# Minibinder design against Plasmodium falciparum dynein light chain roadblock

A tryptophan, with its large indole ring, sits at the N-terminus of the target, dynein light chain roadblock from Plasmodium falciparum. Beside it lies a largely hydrophobic stretch of strands, bordered by charged residues. Every complex described here is a computer model, and every outcome is a prediction drawn from such models.

Target sequence: MWVIGILVVNSEGLIIKSTFDQQQSDLHASLLTQLSKKARDVIRELDPQNDINFLRLRSKKHEIMIAPDKDYTLIVVQDPYADKEKS

Starting 80-residue binder: EGRLVQVTPAELRAFAESQSEPKRRTLRRFLSDFLDDDNKVALFEDDDGDVIVVLYDPETGKLTVLVVFDDGEPLVFIIN

Structure prediction before any mutation:
């Protein structure tokens, strides 16, 4: 399956819903909300009239989509290679 | 807890019809607005009755996510 996990956190970083177990939920929420905040800061420092729309992280194994909005942040972890061998 | 599974669009439509109100109404509206027969679909339902639907369009990369709580307003995220 191409979706590995889904996480929704609120504006304070608290987990609202997660498909991961508790340990992975805490790890993803902690690290990825910090990264999202920094990415937003970078975009706004480069242009104060701009804001981040979403952040896409591609690693060897996964692609992580991070979409912050005012009240919530969506995090989706995908396997971008799920269809590579037609499996 | 819950289980994240891949389903077909037809299976997702059947899942939506199997739900009680108001979840069924919310799912119907979401599927009508966003579901395409070419989408890859992931479905999650936990023990609390909360539902997450992920629609992925492999041709465009569009990701559309619905979160339906057993009580409370649903959330919709669109990533193009």
């Amino acid at each position: 399956m191409w979706v590995i996990g889904i996480l929704v956190v609120n504006s304070e970083g608290l987990i609202i819903k997660s498909t991961f177990d508790q340990q992975q939920s805490d790890l993803h929420a902690s690290l990825l909300t910090q990264l999202s905040k920094k990415a937003r800061d970078v975009i706004r420092e480069l242009d104060p009239q701009n804001d981040i729309n979403f952040l896409r992280l591609r690693s060897k194994k996964h692609e992580i989509m991070i979409a912050p909005d005012k009240d919530y942040t969506l995090i989706v972890v995908q396997d971008p290679y799920a269809d590579k061998e037609k499996s | 807890e819950g289980r994240l599974v891949q389903v077909t669009p037809a299976e997702l439509r059947a899942f939506a019809e199997s739900q009680s109100e108001p979840k069924r109404r919310t799912l119907r509206r979401f599927l009508s607005d966003f579901l395409d027969d070419d989408n890859k679909v992931a479905l999650f339902e936990d023990d609390d009755g909360d539902v997450i639907v992920v629609l992925y369009d492999p041709e465009t990369g569009k990701l559309t996510v619905l979160v339906v709580f057993d009580d409370g307003e649903p959330l919709v995220f669109i990533i193009n």

The binder meets the target with four strands and an N-terminal loop. Each variant is built on the template, the best design so far, and compared with it.

## The strand face and its charged rim

The variant F44->L, D46->E, F69->Y underperforms the starting template by a wide margin in silico. In the template, F44 rests on target T19, D46 forms a salt bridge with target K17, and F69 touches target I16. The variant yields no reliable pose, so the responsible mutation cannot be identified.

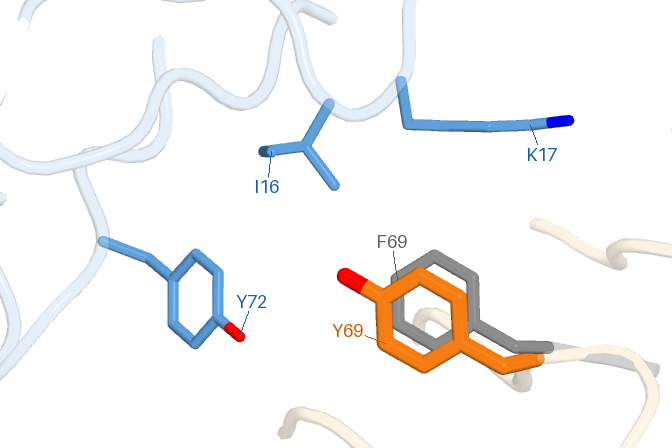
Binder F69->Y near target I16, K17 and Y72, with the old side chain gray, the new one orange and target residues blue. These views use one predicted model apiece and draw its polar contacts as dashes; some don't hold up in repeat predictions, and the text doesn't count them.

Combining K40->Y, I52->H and F77->Y is expected to reduce affinity sharply. Binder K40 normally contacts target W2 and D83, I52 lies against target I6 and K17, and F77 against target Y72 and L74. Losing a salt bridge while making hydrophobic positions more polar could be costly, but the pose is too uncertain to tell.

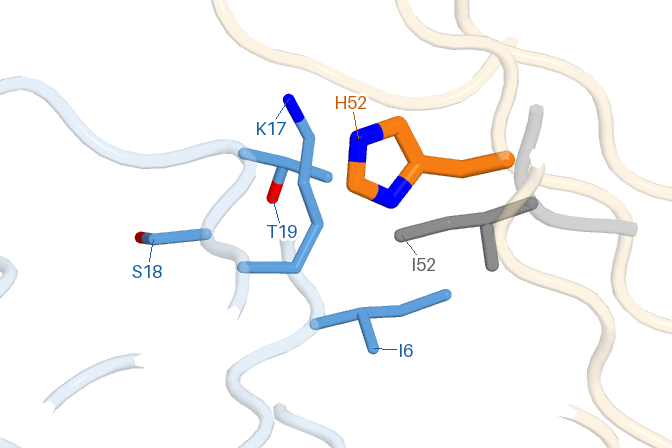
Binder I52->H with target I6, K17, S18 and T19.

D50->W leaves predicted affinity about the same. The tryptophan trades a salt bridge with target K17 for packing against target I16 and K17. Binder D48 picks up a salt bridge to that lysine, which may compensate.

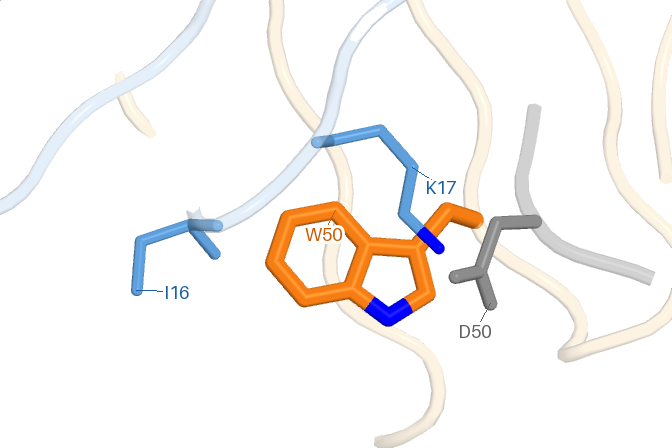
Binder D50->W beside target I16 and K17.

With D46->P, D48->A and L63->R, the design underperforms badly in silico. The first two mutations remove acids near target K17, and neither replacement holds a contact. L63 lay against target M65 and V76; the arginine keeps M65 and bonds to target Q78 and D83, but approaches the like charge of target R56. Repulsion, the missing acids or a proline in a strand could each contribute.

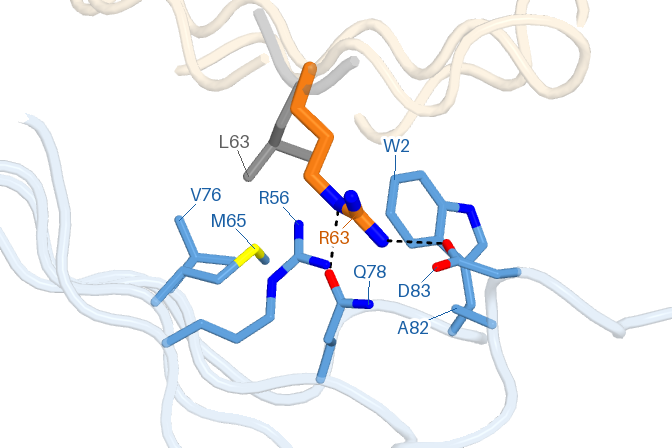
Binder L63->R among target R56, M65, V76, Q78 and D83.

## Both ends of the hydrophobic face

L4->F, F44->Y and Y56->P together match the template in silico. L4 touched target M1 and V3, whereas the phenylalanine spreads across target V3, I4, G5, I6 and T19. Y44 stays on target T19. P56 loses the tyrosine's contact with target W2, and binder K40 and A42 also leave that ring, so gains and losses may cancel.

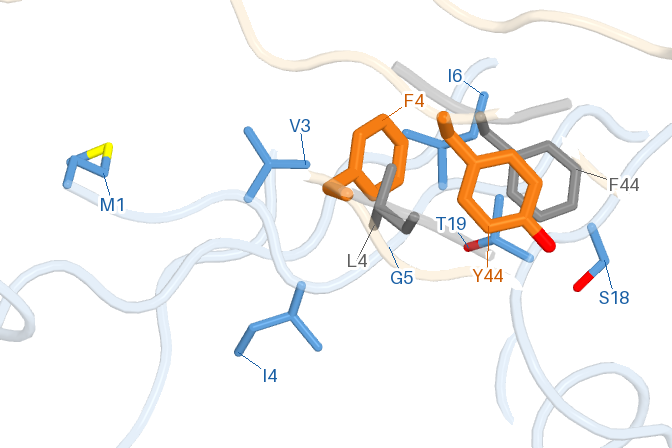
Binder L4->F and F44->Y near target V3, I6 and T19.

On its own, F77->N is expected to reduce affinity. The phenylalanine lay against target Y72 and L74, and the asparagine retains only L74. A small polar amide is probably a poor substitute for a ring on this hydrophobic patch.

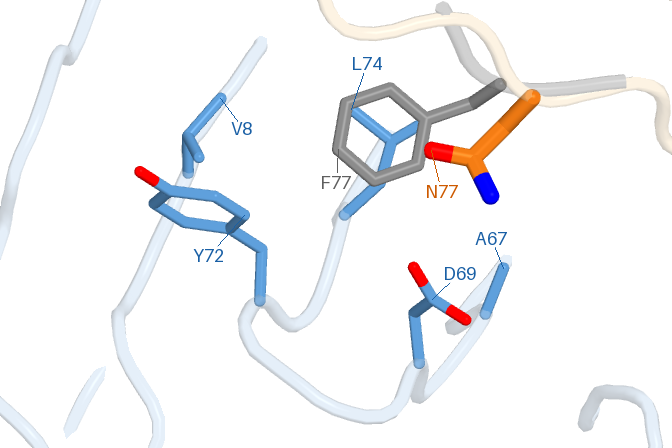
Binder F77->N with target V8, Y72 and L74.

Predicted affinity holds steady with D46->E, F69->L and L75->V. E46 preserves the salt bridge to target K17, L69 keeps target I16 and adds K17 and Y72, and V75 still meets target Y72. Each mutation conserves charge or hydrophobicity, which may explain the tolerance.

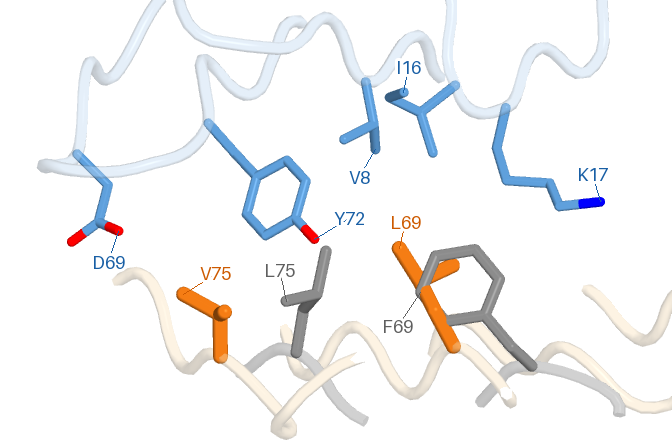
Binder F69->L and L75->V near target I16, K17 and Y72.

F69->L alone also performs on a par with the template in silico. The leucine only grazes target I16, K17 and Y72, so a ring seems unnecessary here. Binder D70 replaces D46 as a salt-bridge partner of target K17.

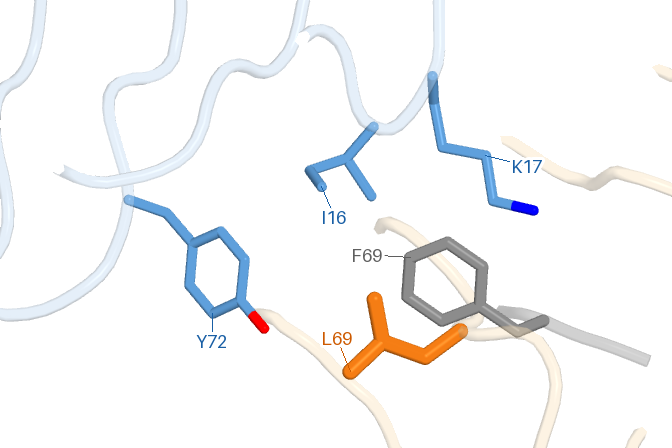
Binder F69->L beside target I16, K17 and Y72.

## Around the target's N-terminus

The single mutation L4->F outperforms the template in silico. The ring keeps leucine's contacts with target M1 and V3 and extends to G5, I6 and T19. Glycine has no side chain, which plausibly leaves room for a broad, flat group. Binder I52 and V54 lose target I6, while V54 gains target W2 and V3. This variant becomes the template.

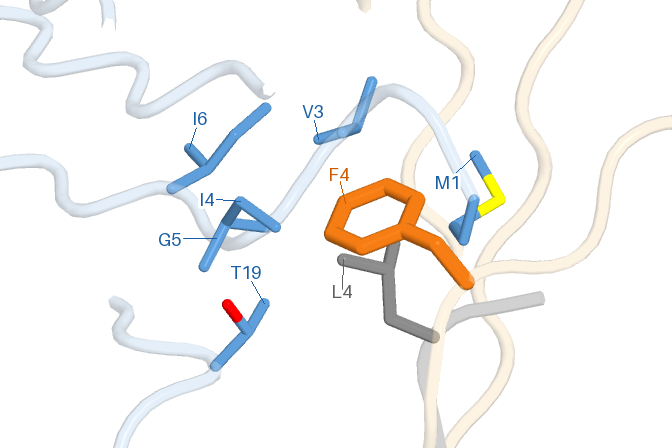
Binder L4->F against target M1, V3, G5, I6 and T19.

K40->R makes no appreciable difference to predicted affinity. Like lysine, arginine lays its long chain against target W2 and pairs its charge with target D83.

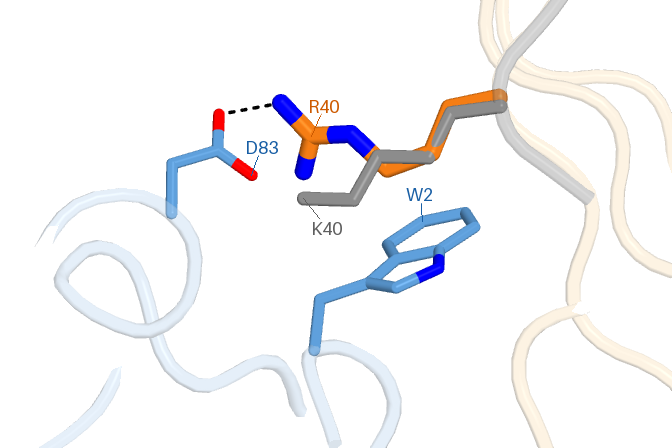
Binder K40->R with target W2 and D83.

F44->L is likewise neutral in silico. Leucine takes over the contact with target T19, which apparently needs no aromatic partner. Since F44->L and D46->E are each tolerated in other variants, the first variant's poor result may stem from F69->Y or from the combination.

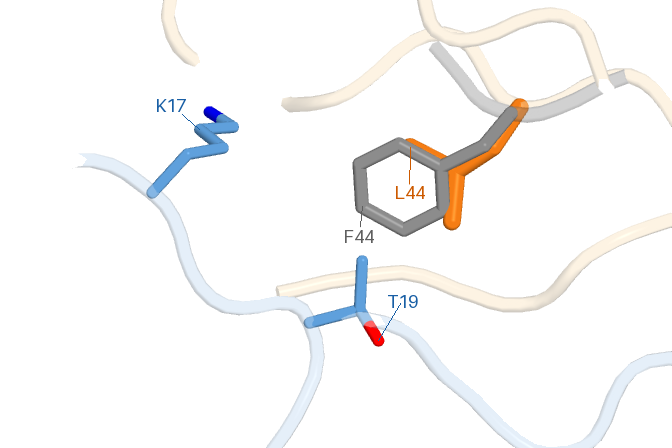
Binder F44->L near target K17 and T19.

The combination K40->L, F44->Y, Y56->E is expected to enhance affinity and becomes the new template. L40 gives up the salt bridge to target D83 but packs against target W2 and K84. E56 replaces tyrosine's packing on target W2 with a hydrogen bond and forms a salt bridge to target K84, while Y44 remains on target T19. Removing a positive charge and adding a negative one may suit K84, though no mutation can be credited individually.

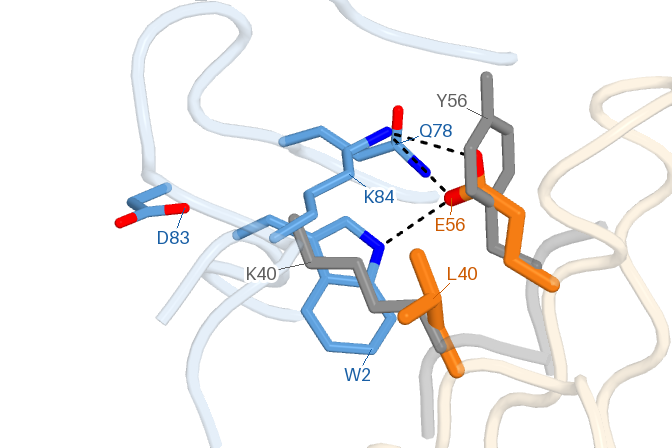
Binder K40->L and Y56->E among target W2, Q78, D83 and K84.

## The target's two termini and the binder's first loop

R3->E, Q6->N and V68->L leave the design level with the template in silico. Binder positions 3 and 68 have no lasting target contact before or after. N6 keeps glutamine's contact with target W2 and adds a hydrogen bond to the backbone of target D83, without evident benefit.

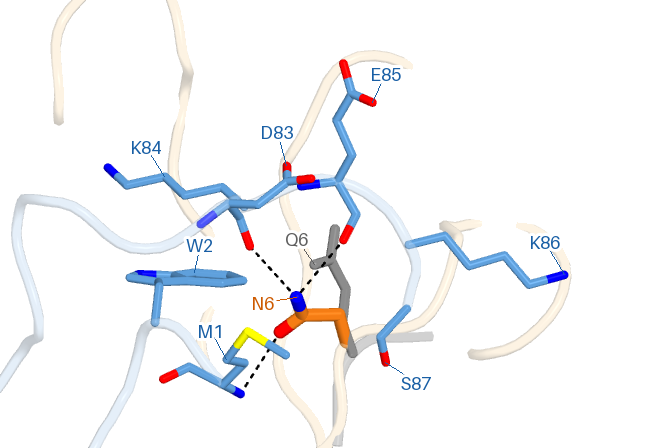
Binder Q6->N near target W2, D83 and K84.

Little change in affinity is expected from E1->P, Q6->N and D48->E. P1 loses a faint contact with target D21, and E48 only brushes target K17. Here N6 leaves target W2 and bonds to the backbone of target D83, K84 and E85. That tail may be too flexible for such bonds to add much.

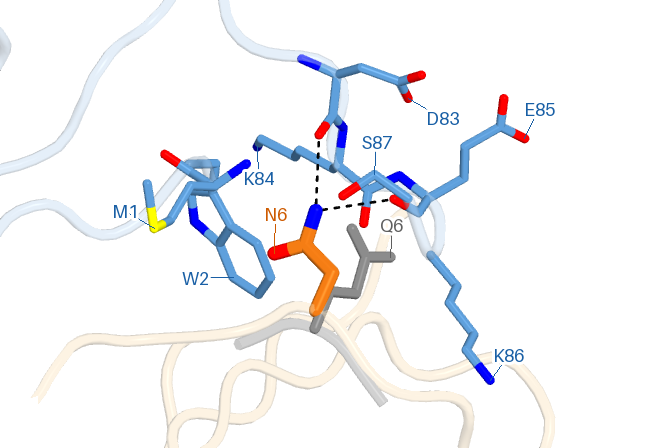
Binder Q6->N with target W2 and the tail from D83 to S87.

A steep drop in affinity is predicted for F4->A, D46->N and E56->D. The mutations remove the ring covering target V3, G5 and I6, neutralize a partner of target K17, and shorten the acid that reaches target W2 and K84. Losing the ring is a plausible cause, given L4->F, but the mutations are not separated and no dependable pose emerges.

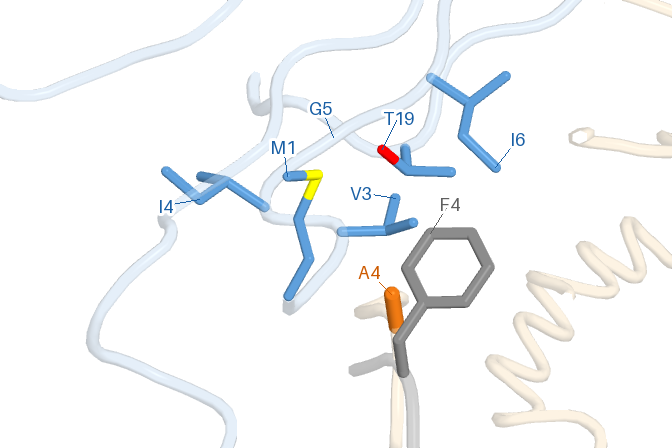
Binder F4->A near target M1, V3, G5, I6 and T19.

E56->Q performs about as well as the template in silico. Glutamine packs against target W2 and hydrogen-bonds to target K84 in place of the salt bridge, suggesting that the negative charge is dispensable.

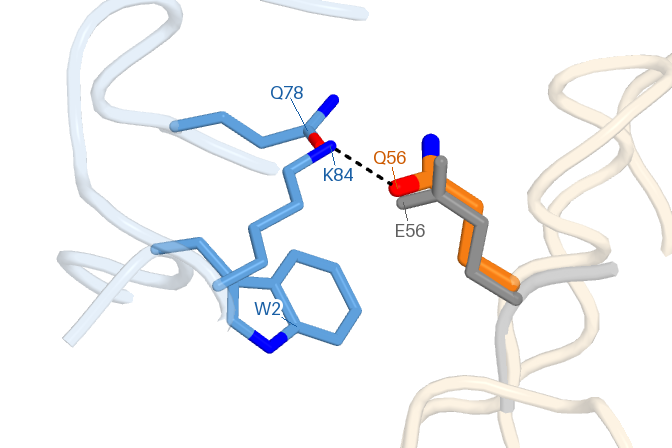
Binder E56->Q with target W2, Q78 and K84.

R3->E alone has no clear effect on predicted affinity. Neither side chain engages the target steadily, so the charge reversal probably goes unfelt.

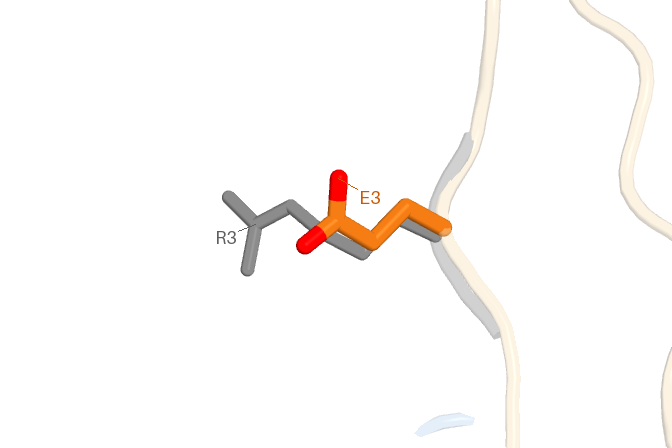
Binder R3->E, with no target residue close enough to draw.

The variant L40->R, E56->R, L63->R underperforms in silico, and the template stands. Binder R40 and R56 both touch target W2, and binder R56 and R63 form salt bridges with target D83. However, positions 40 and 56 lose target K84, and R63 again sits near target R56, where leucine only skimmed target M65 and Q78. Crowded positive charge may outweigh the new bonds.

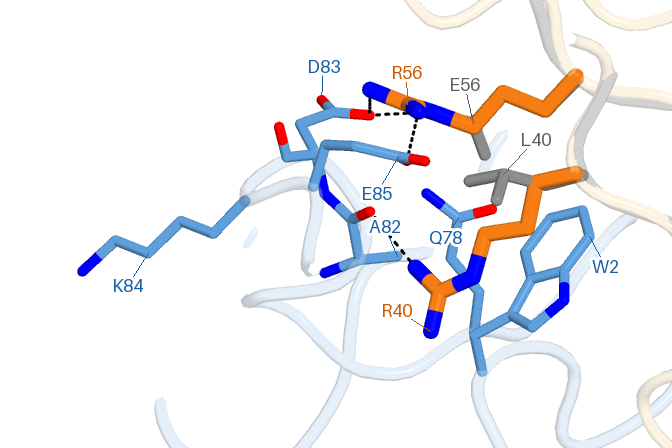
Binder L40->R and E56->R near target W2, A82, D83 and K84.

## The interface as a whole

The best design carries L4->F, K40->L, F44->Y and Y56->E. It outperforms the starting binder in silico, and its interface is modeled with confidence.

Final sequence: EGRFVQVTPAELRAFAESQSEPKRRTLRRFLSDFLDDDNLVALYEDDDGDVIVVLEDPETGKLTVLVVFDDGEPLVFIIN

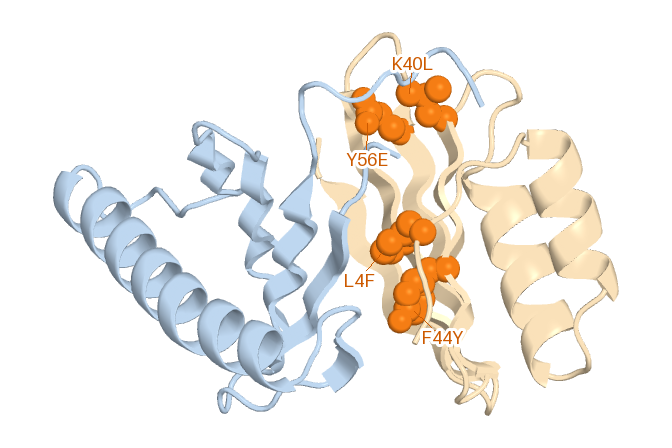
The final complex, with the target pale blue, the binder pale orange and side chains that differ from the start shown as orange spheres.

The predictions favor aromatic rings at two binder positions: F4 over target V3, G5 and I6, and F77 against target Y72 and L74. These have the clearest support from single mutations. Binder A42, I52, V54, V65, L75 and I79 supply further hydrophobic packing, while positions 44 and 69 accept either leucine or a ring.

Near target W2 and K84, the favored arrangement is leucine at binder position 40 with glutamate or glutamine at 56, reached together with Y44. Target K17 is well served by nearby binder acids such as D46 and D50, although individual salt bridges appear interchangeable.

The predictions argue against a small polar residue at binder position 77. More tentatively, because the evidence comes from combined mutations, they disfavor shrinking F4, removing the acid at 46, and placing arginine at 63 beside target R56. Extra hydrogen bonds to the backbone of the target's tail bring no predicted gain.